The target is a TlpA family protein disulfide reductase from an Anaerolineales bacterium.

Target sequence: MVLNFWASWCKPCEQEAAELEEAWKFYEADDEVVFLGADYVDTEPEARAYLKKYGITFSNGPDMGTKISQMFRIRGVPETYFIDQNGVLYFVKIGPFVSVDEIKSIVAQKLP

Starting minibinder sequence: MILLVIIFQNSKGEPRVKASKLREKYPPGDGAKLFREVREEAEEVIEEEAEEDEEEVSVQVFVFLPGGRWFVLQLFLRLR

In silico complex, binder last:
């Protein structure tokens, strides 16, 4: 699983949005891969406008009360957590991705 | 089909994330039945992933419905 923490007010998040969506489109037919965005300290209208503006199609939901951010001990946005098929965190990216291939290489480390 | 993303911490404080899918049996609008099915699935997933010495697990569940609707549940699950 790819878990991306983001916010509509986060300018570096905008820089990686296309890369995340392209990586999602590459994997979306693979039942073993799931992308999830966790919207950090944001409002639902602004979050939905962000998703529409950047054409994001993978699943997104709010981090209610920052519970998920606290579990992962995030320092800010964007941060992306990679979880293997056993539910175990194996890689953390702090800051925006610079390419789709960067995302794909990390996902591939734990594909069967 | 309904996608669940189940997020919890183990006894060592390490975050764990599991995805699960439910068959859609009831139309949206019967929240009590949907909530019960979500809780039952989360309990099943947590029982498989929890360590033996855990008595209670706090769980965040994203529920993604057909048509782009979603909601978030916070559950406290007691392990026996």
């Amino acid at each position: 699983m790819v878990l991306n923490f983001w916010a509509s007010w986060c300018k570096p998040c905008e820089q990686e949005a296309a890369e995340l969506e392209e990586a999602w489109k590459f994997y979306e037919a693979d039942d073993e891969v799931v992308f999830l965005g966790a919207d950090y300290v944001d409002t639902e209208p602004e979050a939905r406008a962000y998703l529409k503006k950047y054409g994001i199609t993978f699943s997104n939901g709010p981090d209610m009360g920052t519970k998920i951010s606290q579990m992962f001990r995030i320092r800010g946005v964007p941060e992306t957590y990679f979880i293997d098929q056993n539910g175990v965190l194996y890689f953390v990216k702090i800051g925006p991705f610079v390419s789709v291939d960067e995302i794909k290489s990390i996902v591939a480390q734990k594909l069967p | 089909m309904i996608l669940l993303v189940i997020i919890f911490q183990n006894s060592k404080g390490e975050p764990r994330v599991k995805a699960s899918k439910l068959r859609e049996k009831y139309p949206p609008g019967d929240g009590a039945k949907l909530f019960r099915e979500v809780r039952e699935e989360a309990e099943e997933v947590i029982e498989e992933e929890a360590e033996e010495d855990e008595e209670e697990v706090s769980v965040q569940v994203f529920v993604f419905l057909p048509g782009g609707r979603w909601f978030v549940l916070q559950l406290f699950l007691r392990l026996r």

Every structure and every effect on binding described here is computed, not measured.

## Design 1

After Q9L, V17A, W70R and V72I, the binder is predicted to bind far more loosely than the starting design, which is the first reference. There, binder Gln9 rests on target Met71, and binder Val17 on target Met1, Phe72 and Ile83. Binder Trp70 and Val72 both cover target Pro62. The variant has no reliable placement, so the cause is unclear.

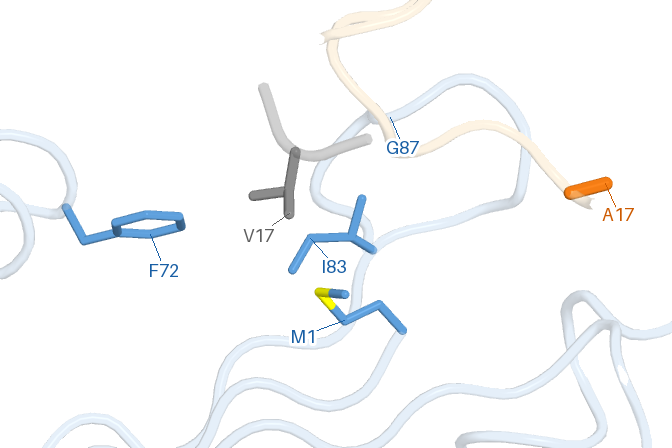
V17A overlaid on the reference pose near target Met1, Phe72, Ile83 and Gly87, with the old side chain gray, the new one orange and target residues blue. Each close-up shows one of several predicted models, with close polar atoms joined by dashes; a bond that most other predictions lack is treated as absent in the text.

## Design 2

The binder receives L3G, V5I, Q9Y and F64G. The predicted outcome is a steep decline, with no dependable bound structure. In the reference, binder Val5 and Phe64 both meet target Leu36, while binder Leu3 only grazes the target. Glycine removes side chains and tends to destabilize strands, so the two glycines are plausible culprits.

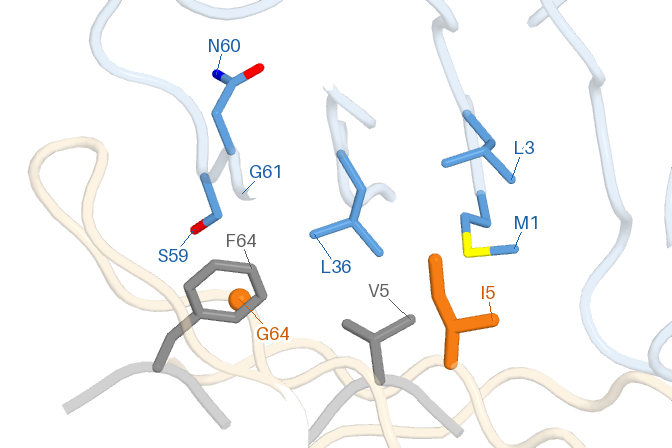
V5I and F64G near target Met1, Leu36, Ser59 and Asn60.

## Design 3

I7V and R16K are expected to leave the binder less able to bind, and its position becomes uncertain. Binder Ile7 had rested against target Ile68, and binder Arg16 against target Val88. Both mutations are conservative but shorten the side chain, which may weaken that packing.

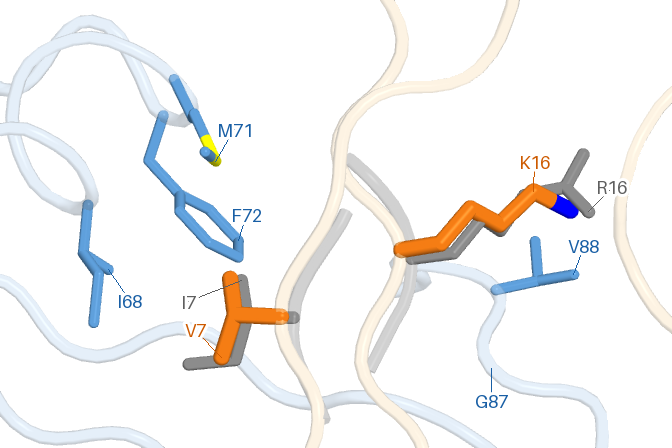
I7V and R16K near target Ile68, Met71, Phe72 and Val88.

## Design 4

Taken together, V5W, P15I, K18Y and V72L are predicted to disfavor binding. No clear binding mode emerges. Tryptophan may be too large where binder Val5 meets target Met1 and Leu36. The design also alters binder Pro15, beside target Phe72, and binder Lys18, which had hydrogen-bonded to the backbone of target Gln85.

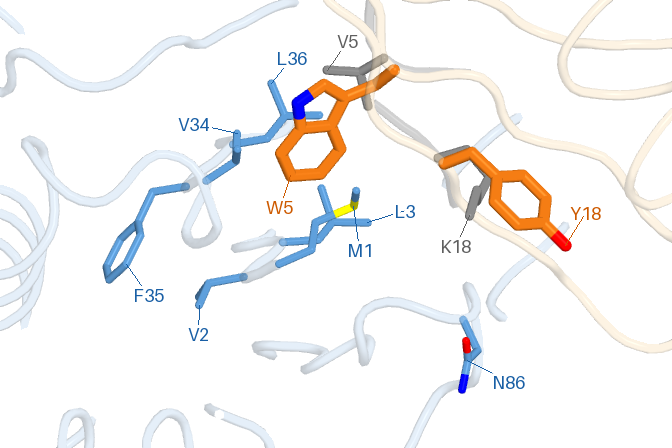
V5W and K18Y near target Met1, Val34, Leu36 and Asn86.

## Design 5

The Q9L, V17A variant looks like a better binder than the reference in the prediction, and replaces it. Binder Leu9 keeps the contact with target Met71, and its nonpolar side chain probably suits methionine better than glutamine's amide does. Binder Ala17 loses target Phe72 but keeps Met1, Ile83 and the backbone hydrogen bond to Gly87.

Neither mutation can be credited alone. Both were in design 1, so that loss points to W70R, V72I or their combination.

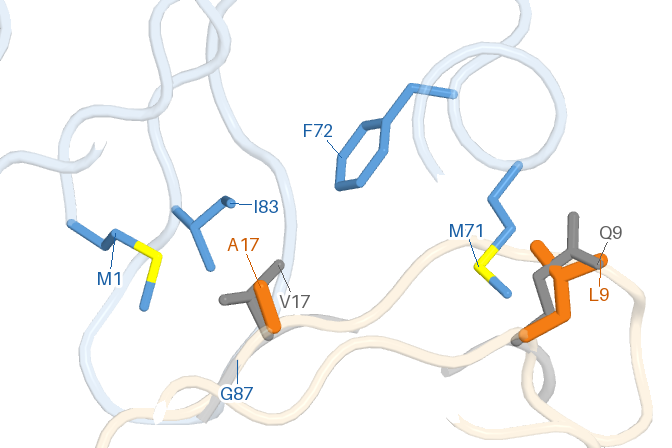
V17A and Q9L near target Met1, Met71, Phe72, Ile83 and Gly87.

## Design 6

After V5L and K18I, the binder is predicted to bind more loosely. Binder Leu5 still meets target Met1 and Leu36, but binder Phe62 loses Leu36. Binder Lys18 had lain along target Asn86 and Gly87, whereas isoleucine only brushes Met1 and Gly87. Binder Arg16 gains backbone hydrogen bonds to that target loop, and binder Ile7 reaches target Met71, but these gains apparently do not offset the lost packing.

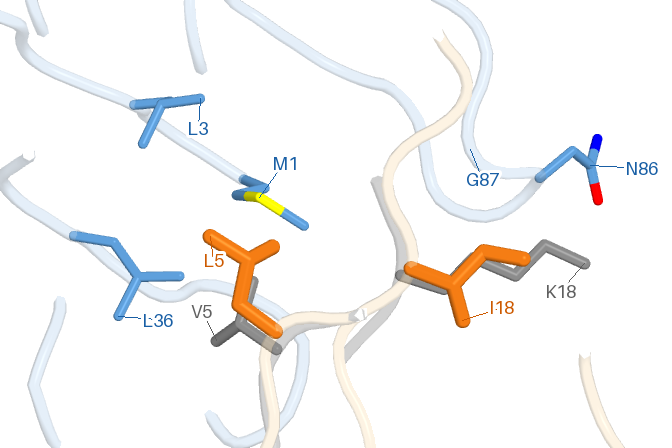
V5L and K18I near target Met1, Leu36, Asn86 and Gly87.

## Design 7

Two mutations are made, P15R and W70K. The computed outcome is a large decline, without a trustworthy pose. Both put a positive charge on a nonpolar contact: binder Pro15 had met target Phe72, and binder Trp70 target Pro62. As in design 1, replacing the ring at position 70 with a flexible, charged chain may leave that proline poorly covered.

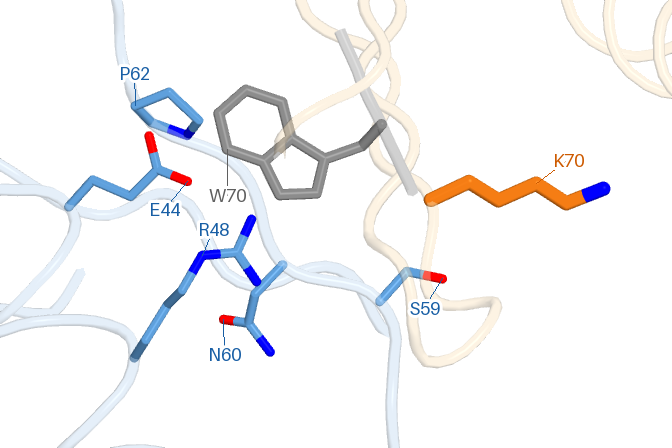
W70K overlaid on the reference pose near target Arg48, Asn60 and Pro62.

## Design 8

V5L with P15M is expected to leave the binder far less able to bind, and no convincing complex forms. V5L still allowed a defined pose in design 6, so suspicion falls on P15M or the pairing. Methionine is nonpolar, which suggests that binder Pro15 offers shape or backbone rigidity as well as a surface for target Phe72.

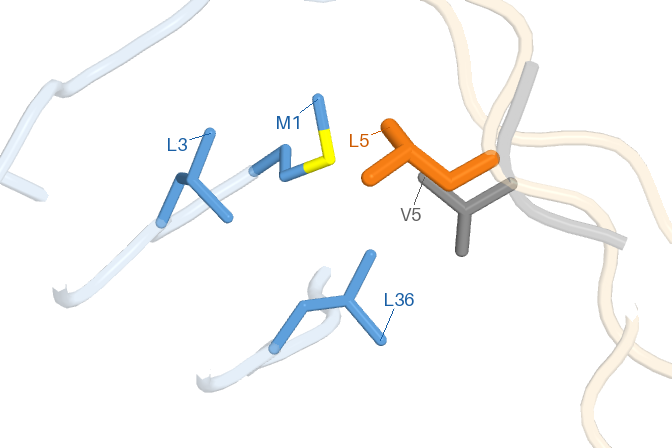
V5L near target Met1, Leu3 and Leu36.

## Design 9

Together, I7L and E49D are predicted to disfavor binding strongly, leaving the placement unresolved. In the reference, binder Ile7 sits against Ile68 and Phe72 on a target helix, while binder Glu49 only skims target Asn86. Leucine branches differently and favors strands less than isoleucine, so I7L is the likelier cause, although aspartate could also weaken the binder's helix.

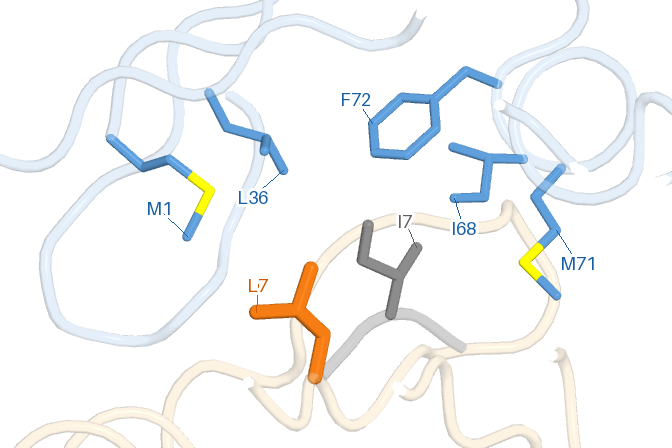
I7L overlaid on the reference pose near target Ile68, Met71 and Phe72.

## Design 10

The E40R, S58P, R69E, W70Y variant is modelled as a better binder and becomes the reference, keeping Leu9 and Ala17. Binder Tyr70 meets target Gly61 as well as Pro62, so the smaller ring may lie more closely along that strand. Binder positions 40 and 69 make no lasting target contact before or after, and position 58 still only grazes target Met71. Tyrosine offers the most visible explanation, but the other mutations could act through the fold or charge.

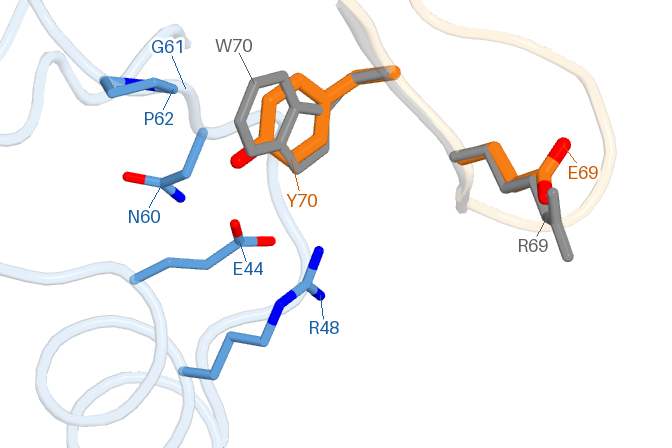
W70Y and R69E near target Glu44, Arg48, Gly61 and Pro62.

## Design 11

After I46V, D53K, F62L and Y70D, the binder is expected to bind much more loosely, and it has no settled pose. Binder positions 46 and 53 had no stable target contact. Binder Phe62, however, had spanned target Leu36, Gly61, Pro62 and Ile68, with binder Tyr70 sharing Gly61 and Pro62. Removing both rings probably strips the cover from this patch.

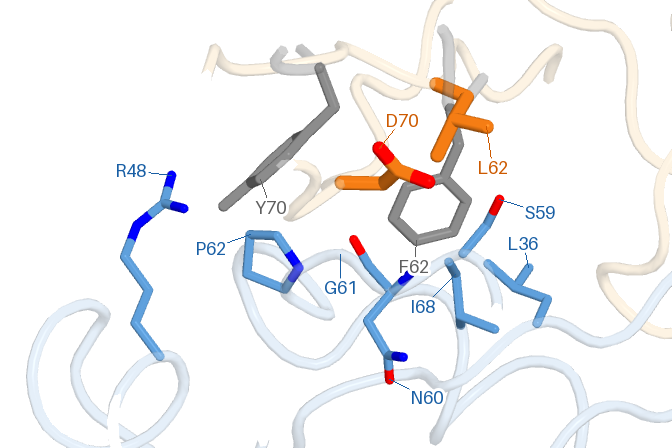
F62L and Y70D overlaid on the reference pose near target Leu36, Gly61, Pro62 and Ile68.

## Design 12

The binder takes on M1R, S20V and E37R. The predicted outcome is an improvement, and all three carry into the new reference. Binder Arg1 just reaches target Asp31, while binder Val20 and Arg37, like their predecessors, make no sustained contact. Elsewhere, binder Leu3 now rests on target Val34, and binder Lys21 adds a hydrogen bond to the backbone of Asp31 alongside its salt bridge. Added positive charge and valine's preference for strands may help seat this edge, though no mutation is isolated.

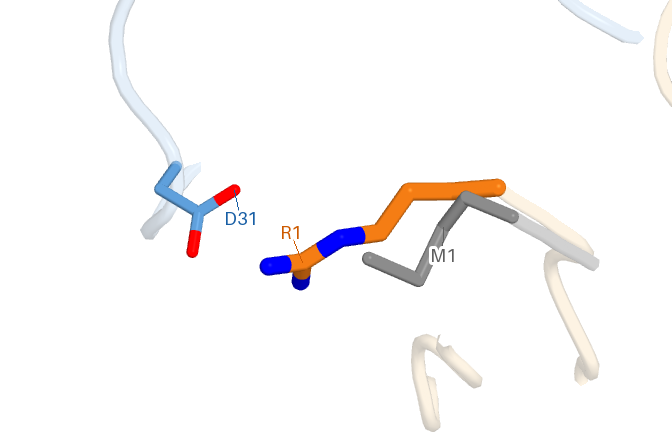
M1R near target Asp31.

## Design 13

A19K, K21R, Q60N and Y70W are expected to leave the binder much less able to bind. Binder Lys19 keeps alanine's contact with target Val34 and adds Glu32 and a hydrogen bond to the Asp31 backbone. Binder Arg21, though, loses lysine's salt bridge and hydrogen bond to Asp31. The shorter binder Asn60 keeps target Ile68 but loses Lys67, while binder Trp70 adds target Arg48. The losses at positions 21 and 60 plausibly outweigh the additions.

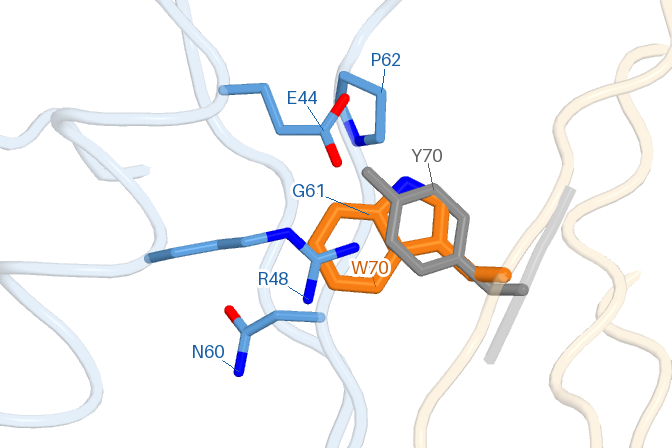
Y70W near target Glu44, Arg48, Gly61 and Pro62.

## Design 14

As a set, L3N, I7T and Q60S are predicted to disfavor binding sharply, and the binder cannot be placed reliably. Binder Leu3 had covered target Val34, and binder Ile7 and Gln60 had shared target Ile68. Small polar replacements offer less carbon surface to these nonpolar residues, which may explain the drop.

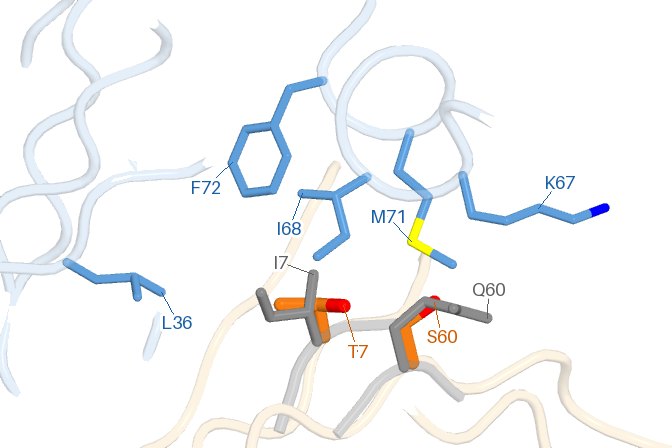
Q60S and I7T near target Lys67, Ile68, Met71 and Phe72.

## Design 15

The L3Y, A19D variant is modelled as a far worse binder than the reference. Binder Tyr3 trades packing on target Val34 for a hydrogen bond to target Ser59. Binder Asp19 still touches Val34, but puts a charge against it, close to the target's acidic Asp31 and Glu32. Both mutations seem to suit this valine poorly.

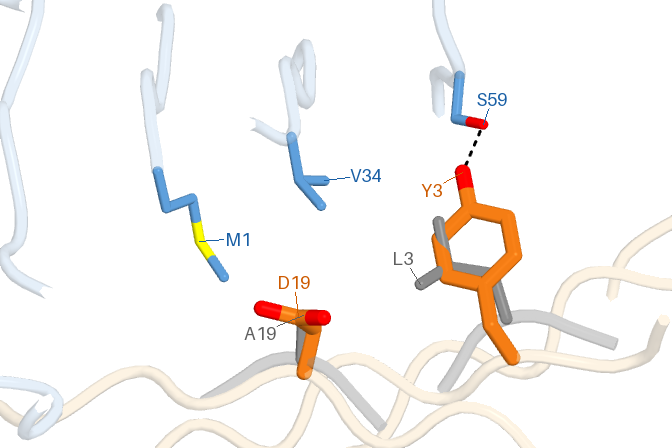
L3Y and A19D near target Met1, Val34 and Ser59.

## Design 16

After R1K, L9F and F64H, the binder is predicted to bind far more loosely. Binder Lys1 forms a salt bridge with target Asp31, and binder Phe9 stays on target Met71. Binder His64 hydrogen-bonds to target Ser59 but gives up phenylalanine's packing on Leu36 and Asn60. That loss is the likeliest cause, and new contacts from binder Ile7 to target Met71 and binder Arg16 to target Gly87 do not rescue the design.

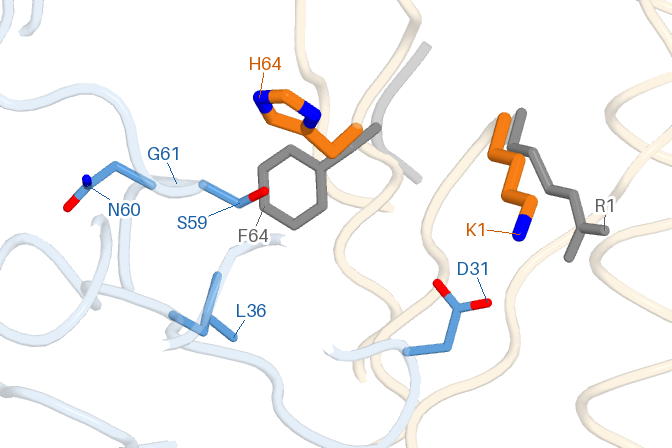
F64H and R1K near target Asp31, Leu36, Ser59 and Asn60.

## Design 17

The binder is given P15M, R16W, K18M and V72I. The computed outcome is a severe decline, with no credible pose. Binder Pro15, Arg16 and Lys18 had lined target Phe72 and the Asn86 to Val88 loop, while binder Val72 met target Pro62 and Met64. P15M and V72I both appeared in earlier designs that lost their placement, but the contacts cannot apportion the effect.

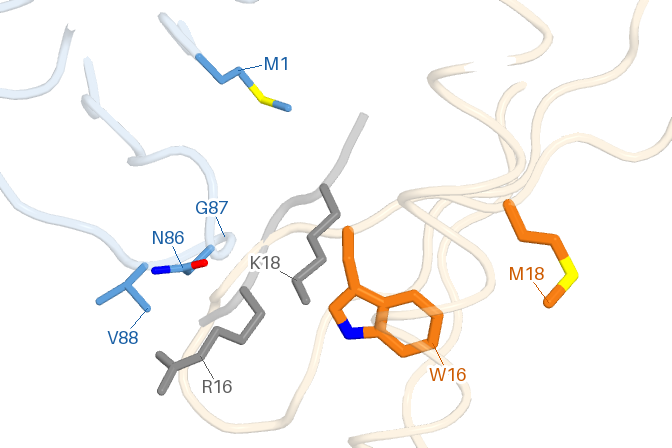
K18M and R16W overlaid on the reference pose near target Asn86, Gly87 and Val88.

## Final design

Design 12 is the best overall, with a confidently modelled interface and far better predicted binding than the start. It carries M1R, Q9L, V17A, S20V, E37R, E40R, S58P, R69E and W70Y.

Final sequence: RILLVIIFLNSKGEPRAKAVKLREKYPPGDGAKLFRRVRREAEEVIEEEAEEDEEEVPVQVFVFLPGGEYFVLQLFLRLR

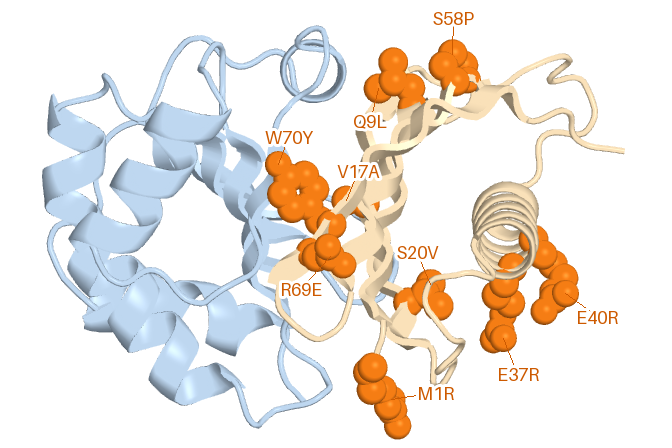
The whole final complex, with the target pale blue, the binder pale orange and side chains that differ from the start as orange spheres.

## What this target wants

The predictions favor a largely nonpolar sheet face, although every preference is inferred from mutations made in groups. At the center, they favor aromatic rings at binder positions 62, 64 and 70, covering target Leu36 and Ser59 through Pro62. The best design uses Phe62, Phe64 and Tyr70, supported by binder Val5 on target Met1 and Leu36, and binder Val72 on target Pro62 and Met64.

Along the target helix from Lys67 to Phe72, the favored binder residues are Ile7, Leu9, Pro15 and a glutamine at 60, long enough to reach Lys67. Binder Ala17 holds a backbone hydrogen bond to target Gly87, flanked by the long side chains of binder Arg16 and Lys18. At the edge, the predictions favor nonpolar binder Leu3 and Ala19 on target Val34, and binder Lys21 paired with target Asp31.

They argue against charge at binder positions 19 and 70, against removing the central rings, and against replacing Pro15 or even conservatively changing Val5, Ile7 or Val72. Above all, they favor preserving existing packing: designs that give it up while gaining a hydrogen bond or salt bridge are consistently predicted to bind worse.